How can a small protein grip a surface that mixes oily leucines with acidic side chains and exposed backbone? Covering the leucines releases water, but any polar group buried along the way needs a new partner. This is the problem posed by a site on a DUF6514 family protein from Dysosmobacter. Every structure and outcome here is computed, and no binding has been measured.

Target: MEKSLAGIAWCKGNPVHYYLLTEELENELKLYGVSVSYLGETAQTRGLTLSYQGAMRLLDLLRRGTVTPVTACDVVMDWLLDQD

Starting binder, a 94-residue minibinder: NKEKKYTKIAIKETEKAIKKTERLLKENEGNPYAQRVLKKKLKFFKKMKKKLEKGEATAQDAVQLLAALKGLFGPSVSESIINVFYEFIAILAQ

Computed backbone of the complex, before any changes:
Amino acid sequence: MEKSLAGIAWCKGNPVHYYLLTEELENELKLYGVSVSYLGETAQTRGLTLSYQGAMRLLDLLRRGTVTPVTACDVVMDWLLDQD
Amino acid sequence: NKEKKYTKIAIKETEKAIKKTERLLKENEGNPYAQRVLKKKLKFFKKMKKKLEKGEATAQDAVQLLAALKGLFGPSVSESIINVFYEFIAILAQ
Repeated sequence: MEKSLAGIAWCKGNPVHYYLLTEELENELKLYGVSVSYLGETAQTRGLTLSYQGAMRLLDLLRRGTVTPVTACDVVMDWLLDQD
Repeated sequence: NKEKKYTKIAIKETEKAIKKTERLLKENEGNPYAQRVLKKKLKFFKKMKKKLEKGEATAQDAVQLLAALKGLFGPSVSESIINVFYEFIAILAQ
């Protein structure tokens, strides 16, 4: 599983890092997830979407909202359930 | 033939998710935030069950369903179920 930095936000003067998680399935499929890190805490969710663009939009939403690990999983789940 | 087998397994897991979500709605009747979240989950699982029953689920649908099951059941989702879904996703993506 690959982890790549996709964005940074600043909370109370400290960086929040937003990572794209990529894992490969069979048939050249890539499964995307997200990871949020702040002050030594990490919250991650693997296997959210087959869409790179969808994952990047989620990461941008998390970055713009300065979402930290404490609330990250709830925000991600709300996003997942609202997908059309 | 594996597609039909995995579809049946996905339907069963979705039915378990519907039942759990309905229980949680009853247990949280006095909490408007929980009601909003759980009604969204229930709507999602019911829609997914219909897609699975019609044979219309896509690979992306199966990814989304597995992620939602993990969110609802947490570590209770067995590795064997996760592996079934990974194979199902691959079949649907062909």

Each variant alters the current lead, initially the starting binder, and is compared with it.

What does Q60V do? The binder's Gln60, on helix 3, lies against target Thr49 and hydrogen-bonds to it and to the Leu50 backbone.

Prediction: The variant ranks far worse. Valine only grazes Leu50. Losing both hydrogen bonds probably outweighs the new ones that binder Lys70 and Tyr86 form elsewhere.

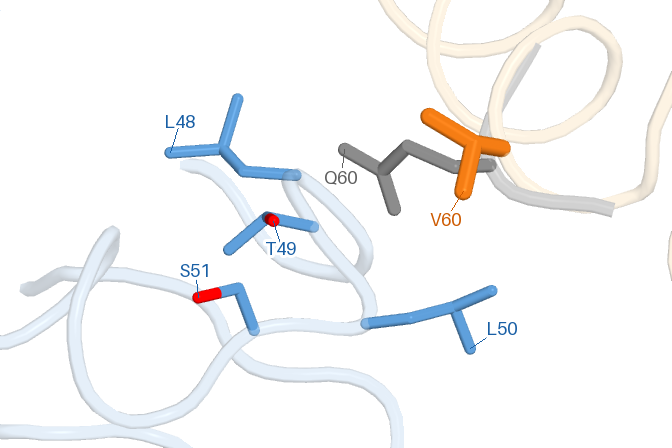
Q60V beside target Thr49 and Leu50, with the old side chain gray, the new one orange and target residues blue. Only one of the repeated predictions is pictured each time, with dashes for its possible hydrogen bonds; the text counts only contacts that most of the models share.

How does Q60I, a larger hydrophobic replacement for the same glutamine, fare?

Prediction: Binding is predicted to be far weaker. Isoleucine rests against target Leu50, but nonpolar contact apparently cannot replace the hydrogen bonds.

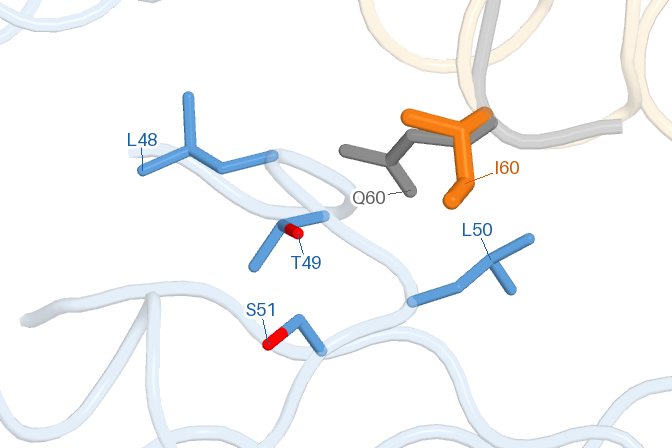
Q60I beside target Thr49 and Leu50.

What follows from R36Y? Binder Arg36, on helix 2, only brushes target Asp78.

Prediction: The rank is essentially unchanged, and the current lead stays. Tyrosine also just brushes Asp78, suggesting a peripheral position, though binder Tyr86 loses contact with target Leu31.

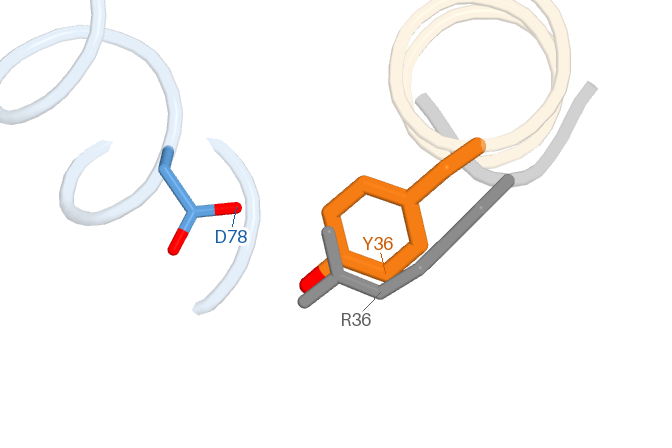
R36Y near target Asp78.

What happens with K41I, A59L and Q64H together? Binder Lys41 touches target Leu81, Ala59 grazes Leu50, and Gln64 contacts Leu80 and hydrogen-bonds to its backbone.

Prediction: By the model, this variant is far less likely to bind. Ile41 adds target Met77, Leu59 meets Leu29 and Leu50, and His64 keeps Leu80 without the hydrogen bond. Binder Gln60 also loses both its hydrogen bonds, a possible cause, but no single change can be blamed.

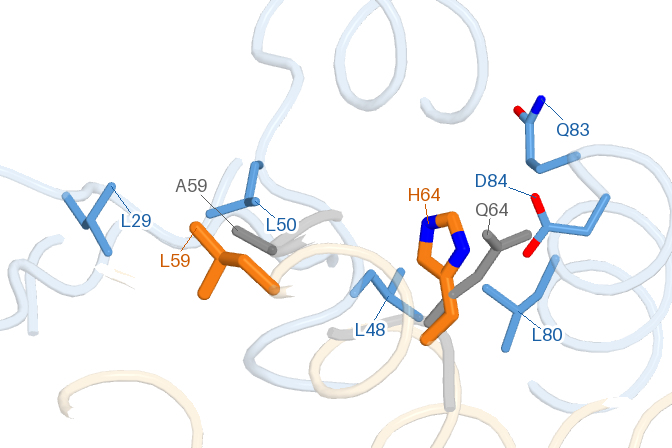
Q64H and A59L with target Leu29, Leu50 and Leu80.

What about K41M, V63W and A67Y? Binder Lys41 touches target Leu81, Val63 nestles among Leu31, Leu48, Thr49 and Leu50, and Ala67 meets Leu80.

Prediction: It ranks far worse, and the model cannot place the binder reliably. Two large rings may crowd helix 3 off the target, though the changes are not separated.

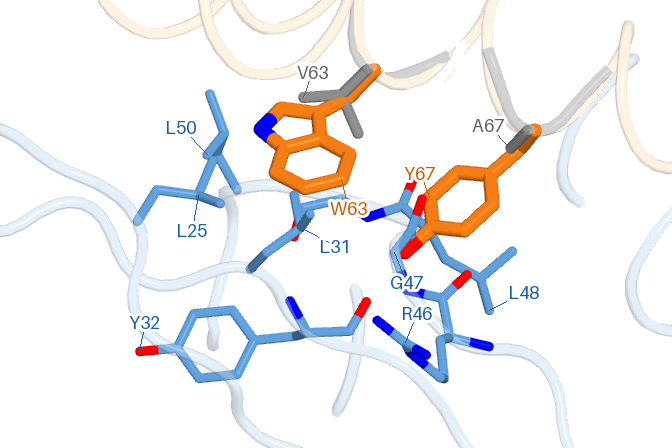
V63W and A67Y, laid onto the earlier design's pose, near target Leu31, Leu48 and Leu50.

What is the effect of K40Y? Binder Lys40, on helix 2, forms salt bridges with target Asp78 and Asp82 and touches Leu81.

Prediction: Modelled binding is much weaker. Tyrosine hydrogen-bonds to Asp82 and the Leu81 backbone, but both salt bridges disappear. These neighboring acids seem to need a positive partner.

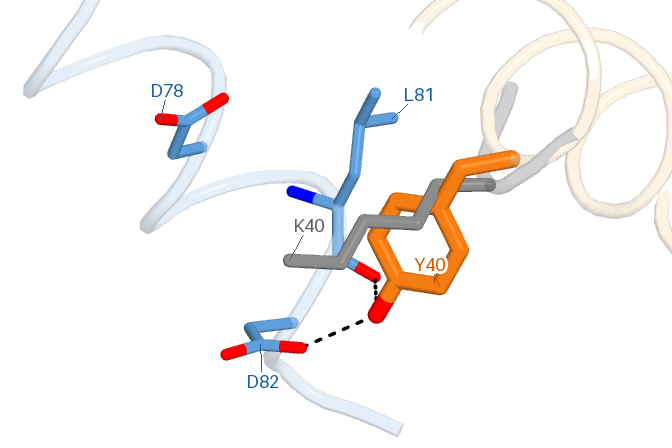
K40Y with target Asp78, Leu81 and Asp82.

Where does V37M lead? Binder Val37, on helix 2, has no lasting contact with the target.

Prediction: The variant ranks better and becomes the current lead. Methionine lies against target Asp78, so its longer, flexible chain probably spans a gap that valine cannot.

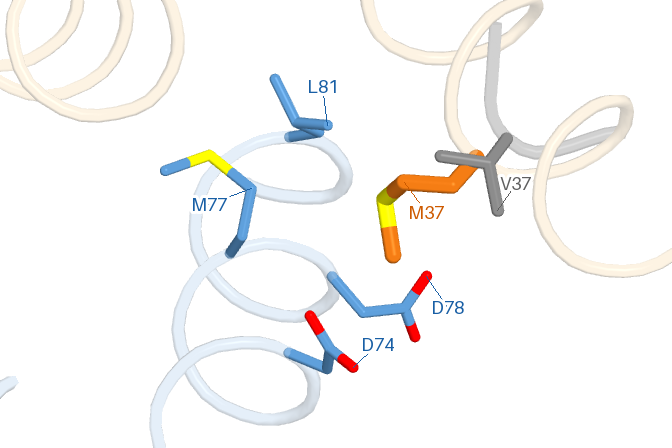
V37M near target Met77, Asp78 and Leu81.

How does Q60E compare? Binder Gln60 still hydrogen-bonds to target Thr49 and the Leu50 backbone.

Prediction: The model finds it more likely to bind, so Glu60 joins Met37 in the current lead. Glutamate keeps both bonds, while binder Ala67 eases away from target Leu80. A charged acceptor may suit this loop better, but the contacts alone do not explain the gain.

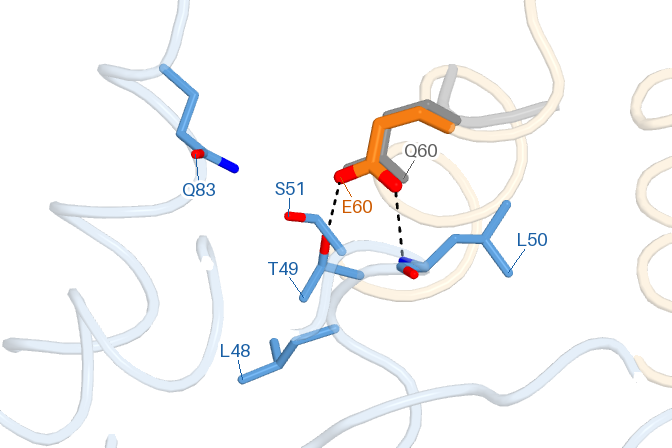
Q60E beside target Thr49 and Leu50.

What comes of K40V, Y86F and A93G? Binder Lys40 pairs with target Asp78 and Asp82; on helix 4, Tyr86 covers Leu25 and Leu31, and Ala93 touches Leu29.

Prediction: The rank is far worse, with no dependable placement of the binder. Removing the lysine's charge fits the K40Y result, although the other changes may contribute.

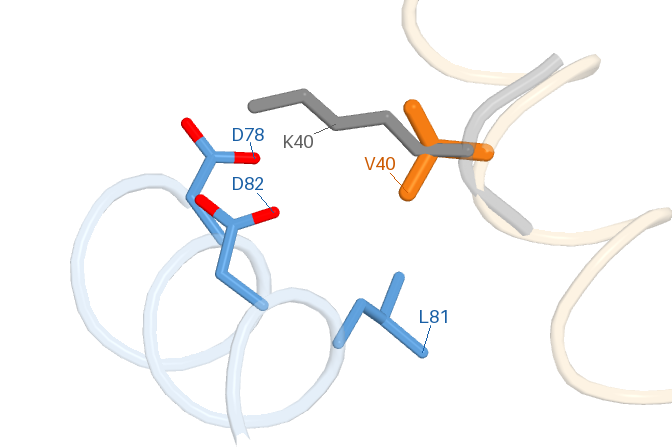
K40V with target Asp78, Leu81 and Asp82.

What do K41Y, K47H and E60Y do? Binder Lys41 touches target Leu81, Lys47 forms a salt bridge with Asp84, and Glu60 hydrogen-bonds to Thr49 and Leu50.

Prediction: The variant ranks worse. Tyr41 adds target Met77 and Tyr60 leans on Ser51, but the Asp84 salt bridge and both loop hydrogen bonds vanish. Either loss could matter.

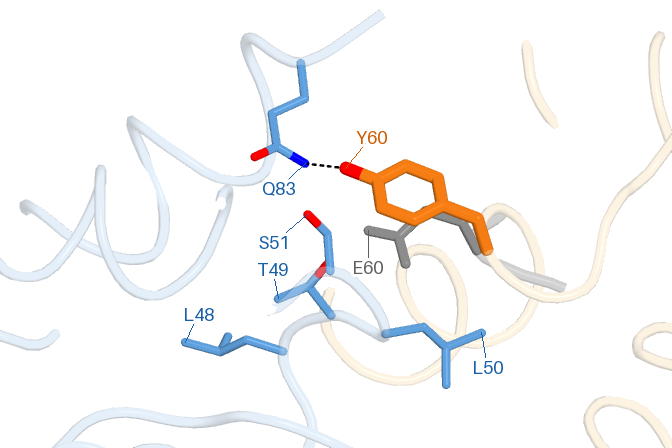
E60Y with target Thr49, Leu50 and Ser51.

How do K51E, E60G and I89G fare? Binder Lys51 has no steady partner, Glu60 bonds to the target loop, and Ile89 rests on target Leu50.

Prediction: Binding is far less likely, by the model, and the binder's position is uncertain. The glycines remove contacts and may loosen their helices, while Glu51 adds negative charge against an acidic target. Their separate effects are unknown.

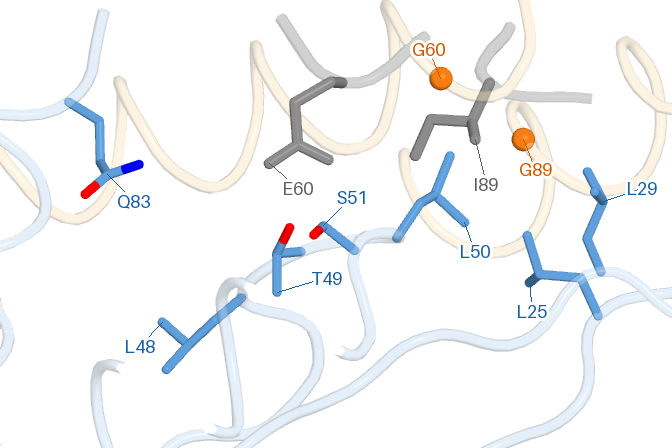
E60G and I89G near target Leu29, Thr49 and Leu50.

What does one extra carbon, V63I, do? Binder Val63 sits among target Leu31, Leu48, Thr49 and Leu50.

Prediction: Predicted binding is far weaker. Isoleucine touches the same residues, while binder Lys40 loses contact with target Leu81. The contacts explain little; a tight pocket is one possibility.

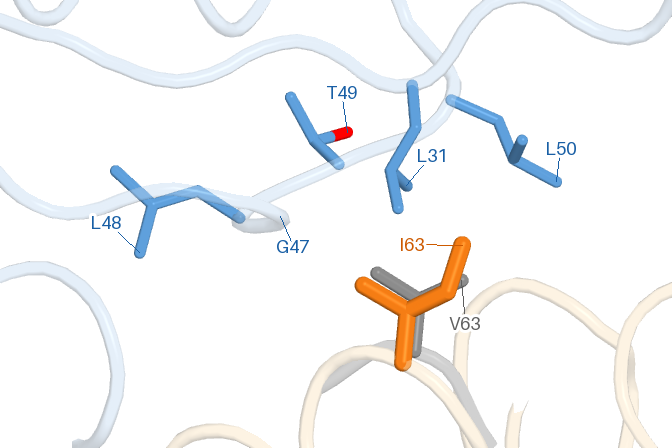
V63I among target Leu31, Leu48, Thr49 and Leu50.

What results from K40M, A67W and Y86S? Binder Lys40 pairs with target Asp78 and Asp82, Ala67 skims Leu48, Met77 and Leu80, and Tyr86 covers Leu25 and Leu31.

Prediction: This combination ranks far worse. Trp67 spreads across the target from Thr45 to Leu80, but Met40 forms no salt bridges and Ser86 only grazes Leu25. The added packing seemingly cannot offset those losses.

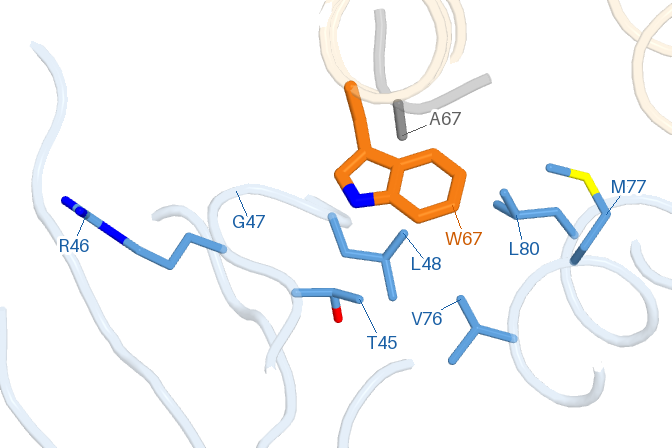
A67W with target Thr45, Leu48, Val76, Met77 and Leu80.

What about V63N, Q64M and A68V, all on helix 3? Binder Val63 occupies its leucine-lined pocket, Gln64 touches target Leu80, and Ala68 grazes Met77 and Leu80.

Prediction: Computed binding is much weaker. Met64 keeps target Leu80, and Val68 contacts Met77, Leu80 and Leu81. Asn63 trades hydrophobic packing for hydrogen bonds to the Gly47 and Leu48 backbone, plausibly a poor exchange, though it is not tested alone.

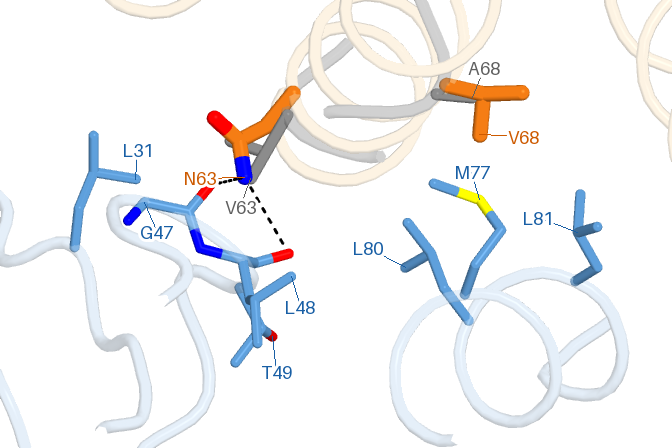
V63N and A68V with target Gly47, Leu48, Met77 and Leu80.

How does V63I behave alongside A90V and A93V? Binder Val63 sits in its pocket, Ala90 skims target Asn27 and Leu29, and Ala93 touches Leu29.

Prediction: It ranks far worse. Ile63 loses target Leu50, and the new valines add little contact. V63I alone is already costly and could account for the result.

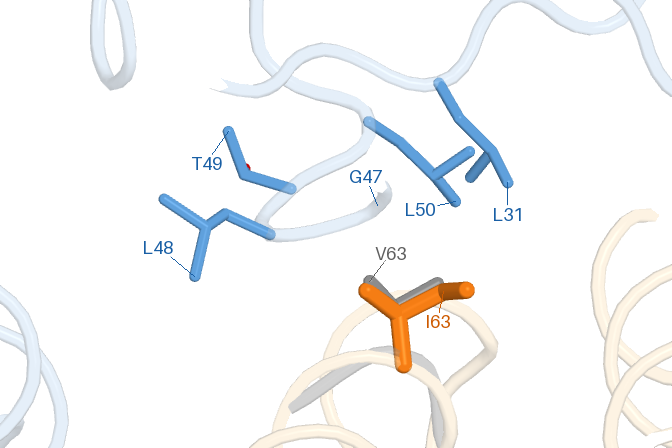
V63I with target Leu31, Leu48, Thr49 and Leu50.

What happens with N31D, M48K and Q64H? Binder Asn31, in a loop, and Met48, on helix 2, have no steady target contact; Gln64 touches target Leu80.

Prediction: The variant ranks better and becomes the current lead. His64 contacts target Leu80 and Gln83, Lys48 brushes Gln83, and Asp31 has no steady partner. Wider contact at the target's acidic end may help, but Q64H also appears in an earlier, poorly ranked combination, and no change earns the credit alone.

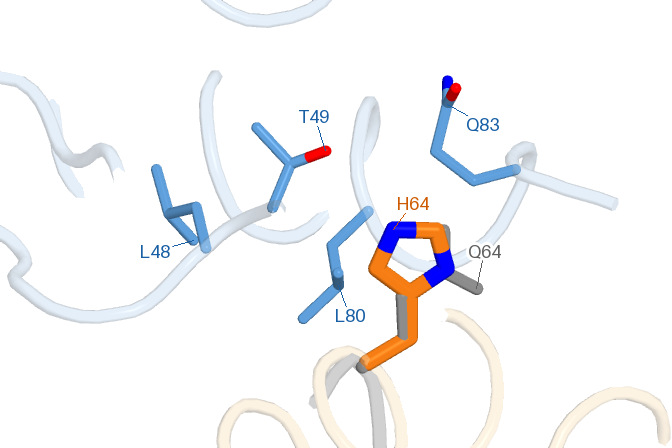
Q64H with target Leu80 and Gln83.

This design is the overall best. It carries N31D, V37M, M48K, Q60E and Q64H, ranks far better than the start, and has a confidently predicted interface.

Final binder: NKEKKYTKIAIKETEKAIKKTERLLKENEGDPYAQRMLKKKLKFFKKKKKKLEKGEATAEDAVHLLAALKGLFGPSVSESIINVFYEFIAILAQ

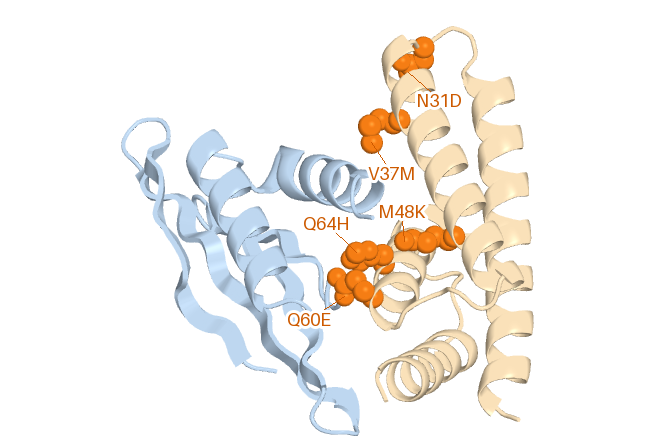
The final complex, with the target pale blue, the binder pale orange and side chains that differ from the start as orange spheres.

For this target, the predictions favor a hydrogen-bond acceptor at binder position 60, glutamate over glutamine, facing target Thr49 and the Leu50 backbone. They favor valine at 63 in the leucine pocket, lysine at 40 between Asp78 and Asp82, and methionine at 37 reaching Asp78.

Less directly tested support comes from binder Lys47 and Lys51 pairing with target Asp84, Lys41 and Phe44 against Leu81, and His64 and Ala67 against Leu80. On helix 4, binder Tyr86, Ile89 and Ala93 cover target Leu25, Leu29, Leu31 and Leu50.

The predictions argue against hydrophobic residues at 60, an uncharged residue at 40, and even slightly more bulk at 63. Extra packing is not favored when it costs a salt bridge or the hydrogen bonds to the target's loop.